# Fitting a nanobody to a putative Massilia acetyltransferase

This site posed a problem of mixed chemistry. Acidic residues such as Glu42, Glu51, Asp67, Glu85 and Glu96 shared a surface with greasy ones such as Trp39, Ile87, Phe132 and Phe163. Covering the nonpolar patches risked stripping water from charges that would then need partners.

The target was a putative acetyltransferase from Massilia, possibly a single domain of it: MTVPLQPADSRFAIERATREDQVLLFRMLQFYYFEATQWSGEDLLEDGLFESDPAGVASYCEPDGVDAAWLLKVDGHPAGVVLVELIPFEGGQIRELADLFVMPKYRGLGLAEAATRKIVPGHEGPWLVSVFRKDERALRYWQGAFARLPFRSVQPGPHHALFHQFIINGDVPD

The starting binder was a nanobody: QVQLQESGGGLVQAGGSLRLSCAASGNIYSIYKTGWYRQAPGKEREFVAAIERVGLKIYADSVKGRFTISRDNAKNTVYLQMNSLKPEDTAVYYCASHLDSYWGQGTQVTVSS

The two are predicted to dock like this:
């Protein structure tokens, strides 16, 4: 009998950001923007920061907000972020996993999958995942996650010039 | 319901500059992935630049270093600063909000040689 692998969440903390986390969230997003320069074309500003909107960052930290940020930690250290947004979509609304970023040091530990499993329970939906077409790392992650996580369904989303789009647990007529 | 209105287009000589504006109406926090696209006669619409809700900017290779997207949340407006314009930049420029769910009517940019 094989012993189960160490539980993914034994080292992980995956929690919604609060108002006290605004500065941490802002700084975590700077690392994401830095990595994104591989495909974004964005330049660093003279003050050593990528342009960001502090009010936009703060809006993810509101306890009653429809949008949220999730802070990912490994052994108590900040390790990543997930942004979740409620967006207009095809005449209604859909929740979007808008961004998922894990610091390179903490990749390969199953953190992104643990975060996805917690944020998108396998039966709840619909959720939209949009992956920028040039972000090959993100695309590889999501393709693997769709194969391993217990989603009720994964379907292509509408065509978009910038994104590969996927709908998790969409309503499918019987 | 989001409505988008472009402005700032016009005729300019090559090497010149223009600034386009995209003014949005509606809930400001429901409009956070705003992008610029362009369409020249006889061509498909192509991506130019986008700005995410929290500020991440994305540029097409053809405009990197020449165009800058920015946002003024107080005015609910996104801008496209276009420098070093080339005749190849001639097109109708459209702004689109949030995964192309809403589009403006477009503004013509013409760059003469």
């Amino acid at each position: 009998m094989t012993v189960p692998l160490q539980p993914a969440d034994s080292r992980f903390a995956i929690e919604r950001a609060t108002r006290e986390d605004q500065v941490l969230l802002f700084r975590m997003l700077q690392f994401y923007y830095f990595e994104a320069t591989q495909w974004s074309g964005e330049d660093l500003l003279e003050d050593g920061l990528f342009e960001s909107d502090p009010a936009g960052v703060a809006s993810y930290c509101e306890p009653d907000g429809v949008d949220a940020a999730w802070l990912l930690k490994v052994d108590g250290h900040p390790a990543g972020v997930v942004l979740v947004e409620l967006i207009p979509f095809e005449g209604g609304q859909i929740r979007e996993l808008a961004d998922l970023f894990v610091m390179p040091k903490y990749r390969g530990l199953g953190l992104a999958e643990a975060a996805t499993r917690k944020i998108v329970p396998g039966h709840e939906g619909p959720w939209l995942v949009s992956v920028f077409r040039k972000d090959e790392r993100a695309l590889r992650y999501w393709q693997g996650a769709f194969a391993r996580l217990p989603f009720r369904s994964v379907q292509p989303g509408p065509h978009h010039a910038l994104f590969h789009q996927f709908i998790i647990n969409g309503d499918v007529p019987d | 319901q989001v409505q988008l209105q472009e402005s700032g287009g016009g005729l300019v000589q090559a090497g010149g500059s223009l600034r386009l504006s995209c003014a949005a109406s509606g809930n400001i926090y429901s409009i956070y992935k705003t992008g610029w696209y362009r369409q020249a006669p006889g061509k498909e619409r192509e991506f130019v630049a986008a700005i995410e809700r929290v500020g991440l900017k994305i540029y097409a290779d053809s405009v990197k270093g020449r165009f800058t997207i920015s946002r003024d949340n107080a005015k609910n407006t996104v801008y496209l600063q276009m420098n070093s314009l080339k005749p190849e930049d001639t097109a109708v420029y459209y702004c689109a909000s949030h995964l192309d769910s809403y589009w403006g009517q477009g503004t013509q940019v013409t760059v003469s040689s």

Numbering runs sequentially along each chain, without an antibody scheme. Every structure and every effect on binding came from computation, not experiment. In each round, a script made swaps in the best design so far, called the template. Swapped residues are always the binder's, and the partners they touch are the target's.

## Round 1: p.Leu56Ile/p.Asp100Asn

Leu56 in CDR2 lay against the target's helical Tyr32 and Tyr33, and Asp100 in CDR3 hydrogen-bonded to His160. With both swaps, the predicted verdict was impairment. The pose shifted, Ile56 moved to Trp39, Ser40 and Phe132, and Asn100 only grazed His160. Binder Arg53 also traded its salt bridge with Asp67 for one with Glu85, so the loss had no single clear cause.

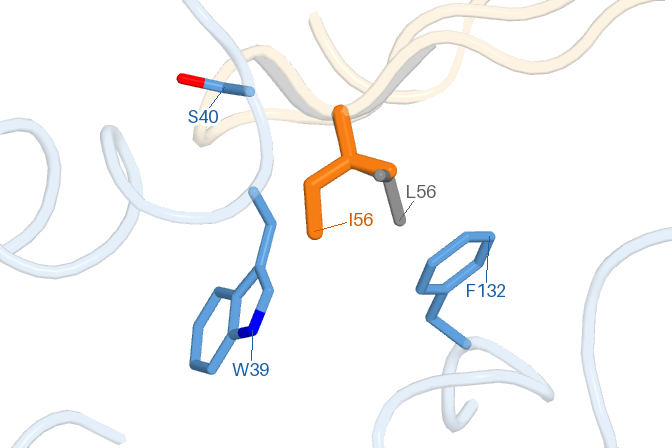
The p.Leu56Ile swap near target Trp39, Ser40 and Phe132, with the old binder overlaid on the new pose (old side chain gray, new orange, target blue). These views use one predicted model apiece and draw its polar contacts as dashes; the description keeps to bonds found in a majority of the models.

## Round 2: p.Tyr59Phe/p.Leu99Lys

Tyr59 in CDR2 made a backbone-to-backbone hydrogen bond with Ser40, while Leu99 in CDR3 rested on Phe163. The computed effect on binding was about neutral, and the template stayed. Phe59 kept the bond, which needs no hydroxyl, and touched Gly41 and Glu42. Lys99 reached His160 and Phe163 and paired with Glu96, perhaps just repaying the cost of burying its charge.

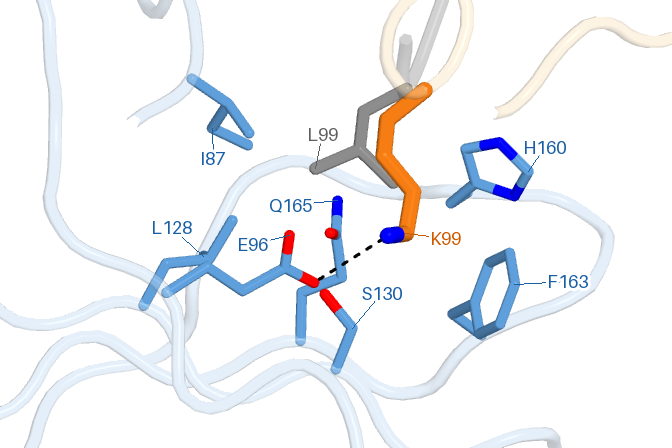
The p.Leu99Lys swap with target Glu96, His160, Phe163 and their neighbors.

## Round 3: p.Arg53Lys/p.His98Leu

Arg53 in CDR2 hydrogen-bonded to Ser59, leaned on Tyr60 and formed a salt bridge with Asp67. His98 in CDR3 touched Pro88. This variant was expected to bind more strongly than the template, and replaced it. Lys53 kept the salt bridge and reached Glu85, while Leu98 stayed on Pro88. Leucine may have suited the nonpolar proline ring better, though either swap could have supplied the gain.

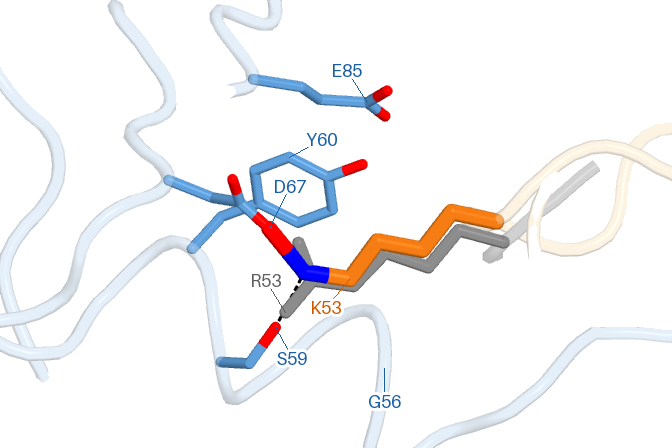
The p.Arg53Lys swap with target Ser59, Tyr60, Asp67 and Glu85.

## Round 4: p.Glu52Met/p.Ile58Val

In CDR2, Glu52 scarcely reached Phe163, and Ile58 sat against Trp39, Ser40 and Phe132. The pair improved predicted binding and was carried forward. Met52 settled against Phe132 and Phe163, Val58 kept isoleucine's partners, and the binder's framework Asp61 gained a salt bridge with Lys134. Replacing a carboxylate with a flexible nonpolar chain plausibly suited these aromatic rings, although that swap was never tested alone.

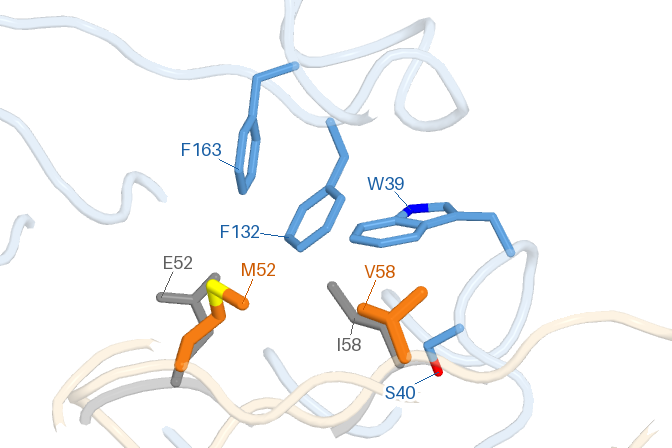
The p.Glu52Met/p.Ile58Val swaps with target Trp39, Ser40, Phe132 and Phe163.

## Round 5: p.Tyr29Ile/p.Tyr59Ile

Tyr29 in CDR1 brushed Pro88. Tyr59, still bonded to Ser40, now also covered Gly41 and Glu42. With two isoleucines introduced, the modelled verdict was essentially no change, and the template stood. Ile29 made firmer contact with Pro88, while Ile59 retained Ser40 and Gly41 but lost Glu42. Small gains and losses may have cancelled.

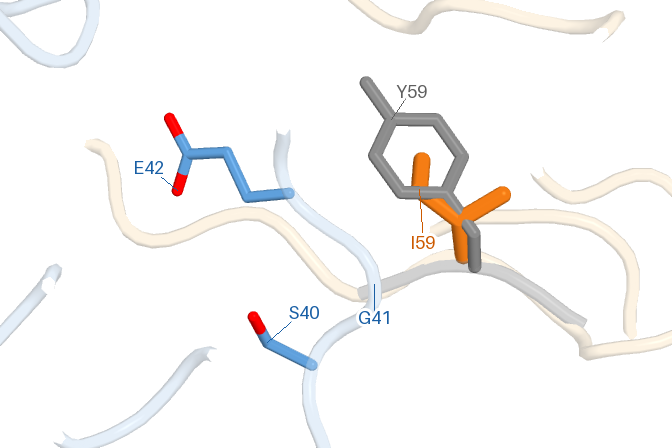
The p.Tyr59Ile swap beside target Ser40, Gly41 and Glu42.

## Round 6: p.Tyr59Asn/p.Leu99Val

Tyr59 lay along the target's Ser40–Glu42 loop, and Leu99 touched Phe163. The predicted effect of swapping both was detrimental. Asn59 kept only the backbone bond, Val99 left Phe163 for Ile87, and binder Asp61 lost its salt bridge. Both smaller side chains probably gave up useful packing.

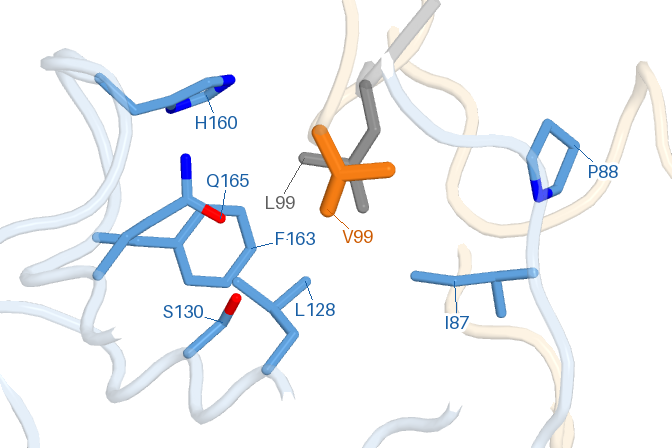
The p.Leu99Val swap with target Ile87, Phe163 and nearby residues.

## Round 7: p.Leu99Met/p.Asp100Lys

In the template's CDR3, Leu99 met Phe163, and Asp100 now rested on Pro88. For this variant, expected binding was weaker than the template's. Met99 spread across Ile87, Phe89 and Phe163, but Lys100 only skimmed His159 and His160. The charge reversal and the lost proline contact may have outweighed methionine's wider reach.

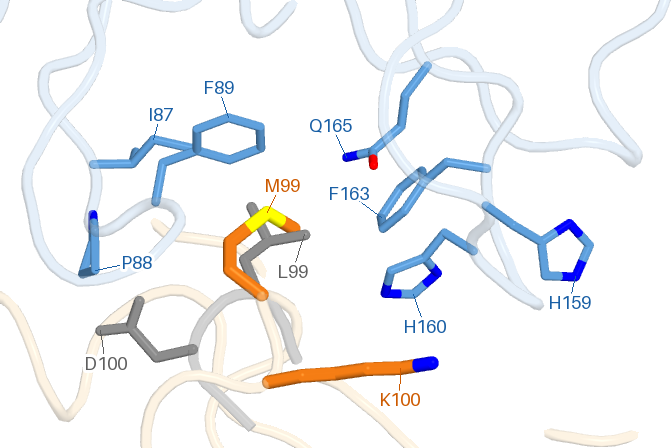
The p.Leu99Met/p.Asp100Lys swaps with target Ile87, Pro88, Phe89, His159, His160 and Phe163.

## Round 8: p.Tyr29Gly/p.Leu56Tyr

Binder Tyr29 had only a glancing contact with Pro88, and Leu56 leaned on Tyr33. These swaps sharply weakened predicted binding. Gly29 remained peripheral, while Tyr56 touched Tyr33, Ala36, Trp39, Glu42 and Phe132 and hydrogen-bonded to Ser40. However, binder Val54 lost its hold on Leu29 and Tyr33. The larger ring may have displaced its neighbors, or glycine may have loosened CDR1.

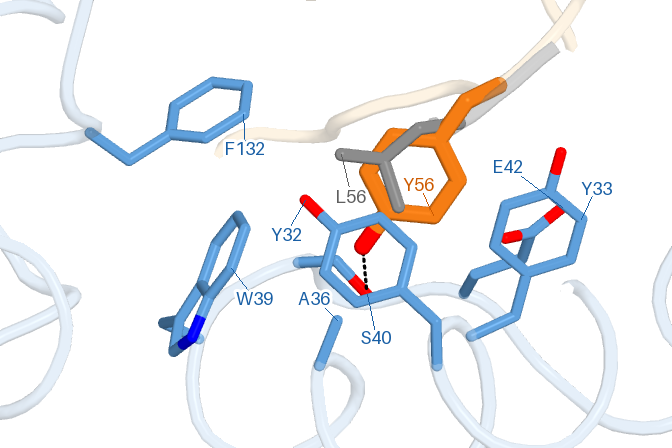
The p.Leu56Tyr swap among target Tyr33, Ala36, Trp39, Ser40, Glu42 and Phe132.

## Round 9: p.Tyr32Asn/p.Leu99Phe

The binder's Tyr32, in CDR1, had no lasting partner by now, and Leu99 lay on Phe163. With both replaced, the computed verdict was improvement, giving a new template. Asn32 likewise found no partner, but Phe99 covered Ile87, Leu128, Ser130 and Phe163. Binder Lys33 also gained Ile87 and a salt bridge with Glu85. A broad, rigid ring seemed to suit these strands, though Asn32 could have helped indirectly.

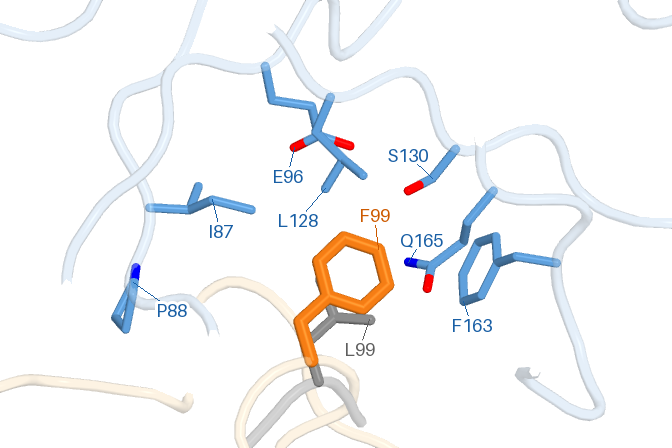
The p.Leu99Phe swap with target Ile87, Leu128, Ser130, Phe163 and their neighbors.

## Round 10: p.Lys53Tyr/p.Gly55Trp

Lys53 bonded to Ser59, formed a salt bridge with Asp67 and touched Tyr60 and Glu85. Gly55, also in CDR2, hardly reached Tyr33 and Glu51. The modelled effect was strongly detrimental. Tyr53 kept only Glu85, and Trp55 pressed against Glu51 and Gly56. Losing a positive charge among acids, and adding bulk where there had been no side chain, were both plausible costs.

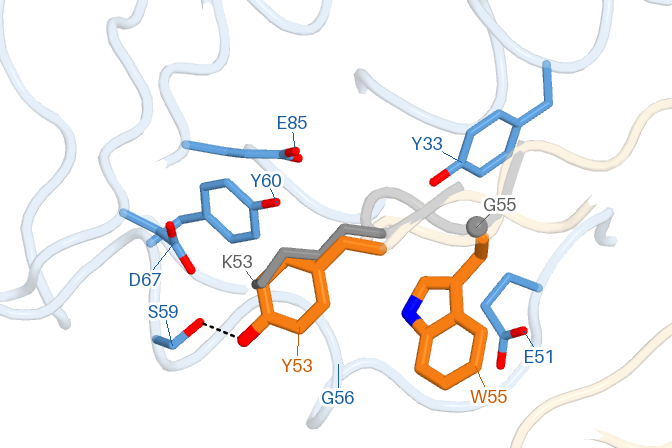
The p.Lys53Tyr/p.Gly55Trp swaps with target Glu51, Gly56, Ser59, Asp67 and Glu85.

## Round 11: p.Lys33Leu/p.Lys53Arg

Lys33 in CDR1 bridged Glu85 and Glu96 and lay on Ile87, while Lys53 engaged Ser59, Tyr60, Asp67 and Glu85. This variant was expected to bind far more weakly than the template. Leu33 found no stable partner. Arg53 formed salt bridges with Asp67 and Glu85 but left Ser59 and Tyr60. The likeliest cost was depriving target Glu96 of its countercharge.

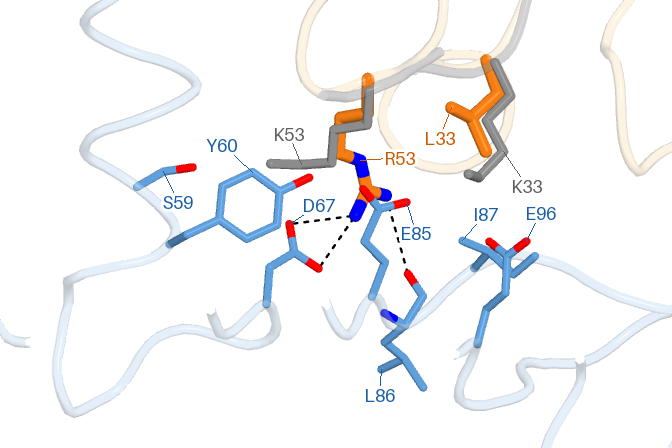
The p.Lys33Leu/p.Lys53Arg swaps with target Ser59, Tyr60, Asp67, Glu85, Ile87 and Glu96.

## Round 12: p.Gly55Ala/p.Asp100Phe

Gly55 sat just within reach of Tyr33 and Glu51, and Asp100 touched Pro88. The pair greatly weakened predicted binding. Ala55 met Ser52 and Phe100 stretched along the target from Pro88 to Gly91, but binder Val54 lost Leu29 and its backbone bond to Tyr60. Glycine permits backbone angles that other residues resist, so even a methyl group may have disturbed CDR2.

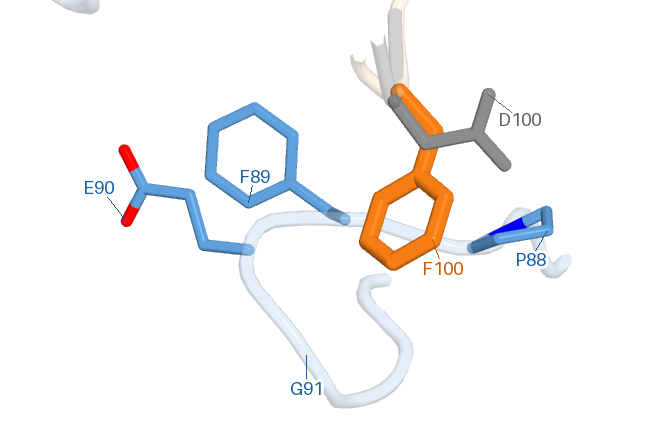
The p.Asp100Phe swap beside target Pro88, Phe89, Glu90 and Gly91.

## Round 13: p.Leu56Val/p.Leu98Ser

In this template, Leu56 lay on Phe132, while Leu98 touched Phe163 and hydrogen-bonded through its backbone to His160. With these swaps, the predicted verdict was severe impairment. Val56 moved to Tyr33 and Trp39, Ser98 bonded to the backbone of Pro88, and binder Met52 lost Phe132. Reduced cover of the target's two phenylalanines was a likely reason.

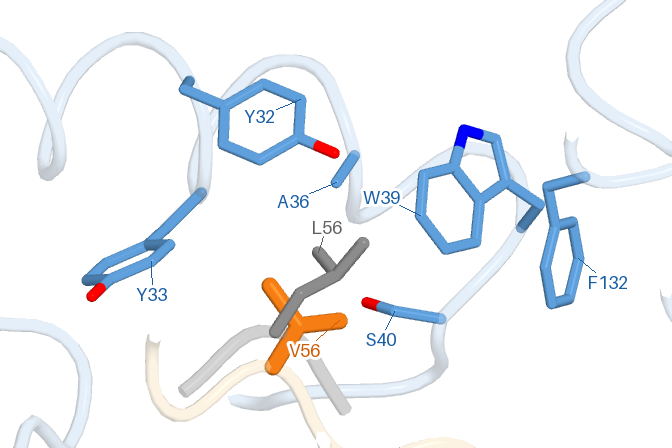
The p.Leu56Val swap with target Tyr33, Trp39, Phe132 and nearby residues.

## Round 14: p.Ile28Tyr/p.Leu56Pro

Ile28 in CDR1 had no regular partner, and Leu56 touched Phe132. The computed effect on binding was unfavorable. Tyr28 stayed out of steady contact, while Pro56 turned to the target's Tyr32, Tyr33, Ala36 and Trp39. Binder Met52 lost Phe132, and Lys53 its packing against Asp67 and Glu85, suggesting that proline's constrained backbone had reshaped the loop.

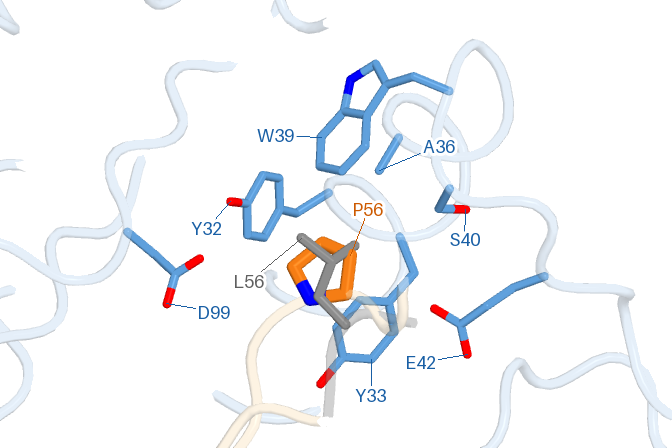
The p.Leu56Pro swap with target Tyr32, Tyr33, Ala36 and Trp39.

## Round 15: p.Lys33Leu/p.Asp100Asn

Lys33 paired with Glu85 and Glu96 beside Ile87, and Asp100 met Pro88. Expected binding for this variant fell far below the template's. Leu33 found Phe163, and Asn100 had no lasting contact. A nonpolar touch apparently could not replace the lysine's salt bridges, though Asn100 may have shared the blame.

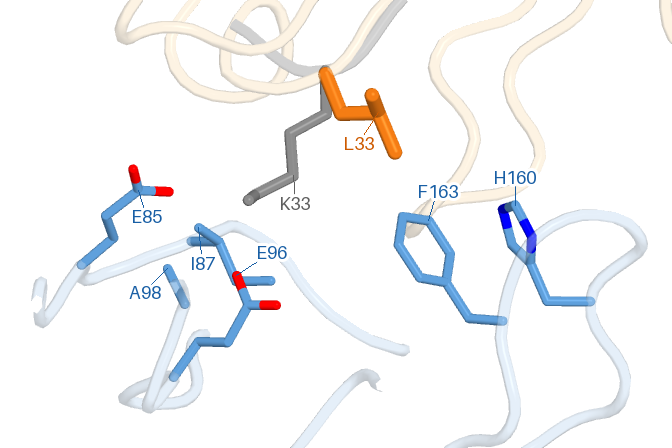
The p.Lys33Leu swap with target Glu85, Ile87, Glu96 and Phe163.

## Round 16: p.Lys33Asn/p.Tyr59His

Lys33 held the same glutamates, while Tyr59 covered Gly41 and Glu42 and made backbone bonds to Ser40 and Lys134. These swaps markedly weakened modelled binding. Asn33 only grazed Glu85 and Ile87, and His59 barely held on to Ser40, Glu42 and Lys134. Polarity without lysine's charge and reach seemed insufficient, and the grip on the Ser40 loop loosened too.

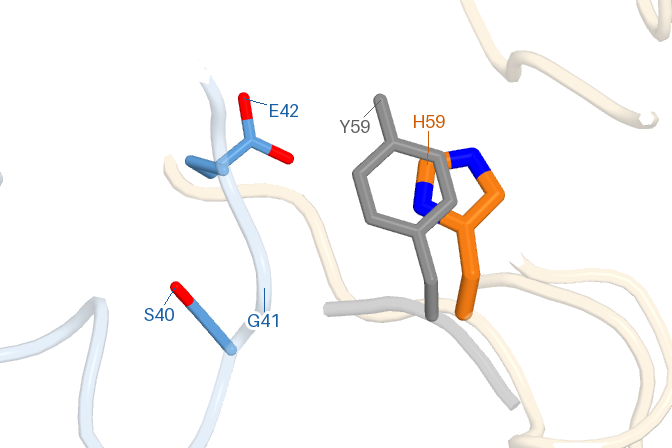
The p.Tyr59His swap beside target Ser40, Gly41 and Glu42.

## Round 17: p.Val54Ile/p.Lys57Arg

In CDR2, Val54 nestled against the target's Leu29, Leu83 and Asp99, with backbone bonds to Tyr33 and Tyr60. Lys57 formed salt bridges with Glu42 and Glu51. With these conservative swaps, the predicted verdict was impairment. Arg57 preserved the salt bridges, but Ile54 lost Asp99 and the bond to Tyr60, and binder Lys53 let go of Ser59 and Tyr60. The extra carbon at 54 may have crowded a snug site.

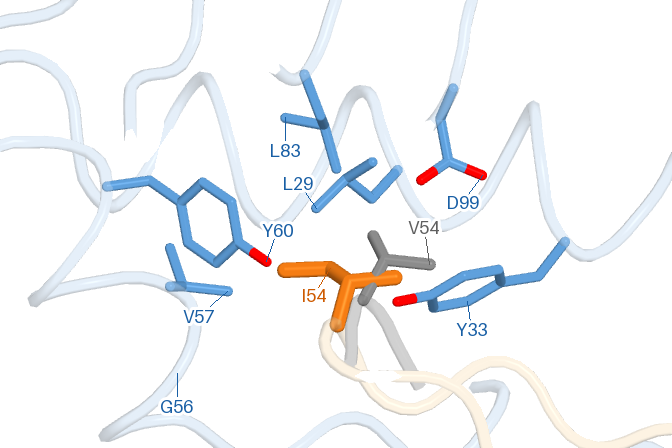
The p.Val54Ile swap with target Leu29, Tyr33, Tyr60, Leu83 and Asp99.

## Round 18: p.Leu56Arg/p.Val58Asp

Leu56 touched Phe132, and Val58 lay against Trp39, Ser40 and Phe132. The computed effect was heavily detrimental. Arg56 formed salt bridges with the target's Asp99 and Asp135 and hydrogen bonds to its Tyr32 and Ala98. Asp58 paired with Lys134 but left Trp39 and Ser40. The new polar contacts probably failed to repay the burial of charges beside aromatic rings.

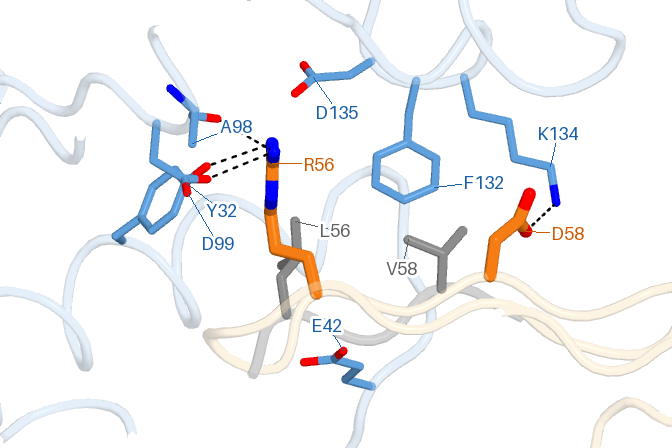
The p.Leu56Arg/p.Val58Asp swaps with target Tyr32, Asp99, Phe132, Lys134 and Asp135.

## The final design

The best design was the template from round 9, carrying p.Tyr32Asn/p.Glu52Met/p.Arg53Lys/p.Ile58Val/p.His98Leu/p.Leu99Phe. It was predicted to bind far better than the starting nanobody, and its interface was modelled with confidence.

Its sequence was: QVQLQESGGGLVQAGGSLRLSCAASGNIYSINKTGWYRQAPGKEREFVAAIMKVGLKVYADSVKGRFTISRDNAKNTVYLQMNSLKPEDTAVYYCASLFDSYWGQGTQVTVSS

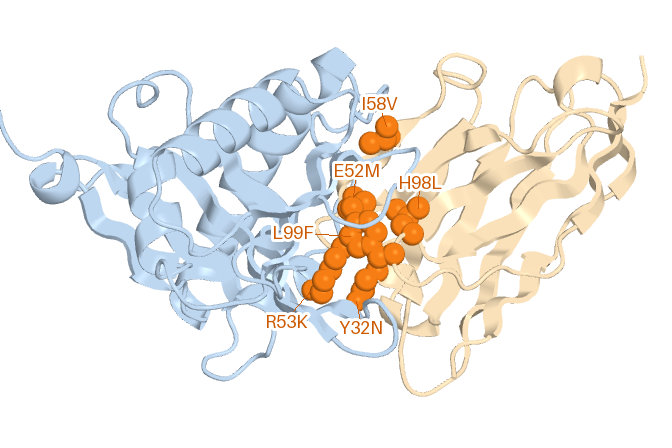
The final complex, with the target pale blue, the binder pale orange and side chains that differ from the start as orange spheres.

## What this target wants from a binder

Because swaps came in pairs, each preference remained an inference. The predictions favored lysines facing the acids: binder Lys33 for Glu85 and Glu96, Lys53 for Asp67, and Lys57 for Glu42 and Glu51.

On the greasy patches, they favored nonpolar side chains of the right size. Binder Met52, Leu56 and Val58 gathered around target Phe132, Leu98 covered Phe163, and Phe99 spanned Ile87, Leu128 and Phe163. Binder Val54 fitted against Leu29 and Leu83, with Gly55 best left small and flexible. Position 59 bonded its backbone to target Ser40, and appeared to accept phenylalanine or isoleucine more readily than asparagine or histidine.

The predictions argued against removing the charge at binder position 33, adding charges at 56 and 58 together, or making 98 small and polar. Every variant that replaced Gly55, Leu56 or Asp100 also fared worse, although the contacts left aspartate's role unexplained. Above all, they disfavored new contacts gained at the expense of CDR2's existing fit.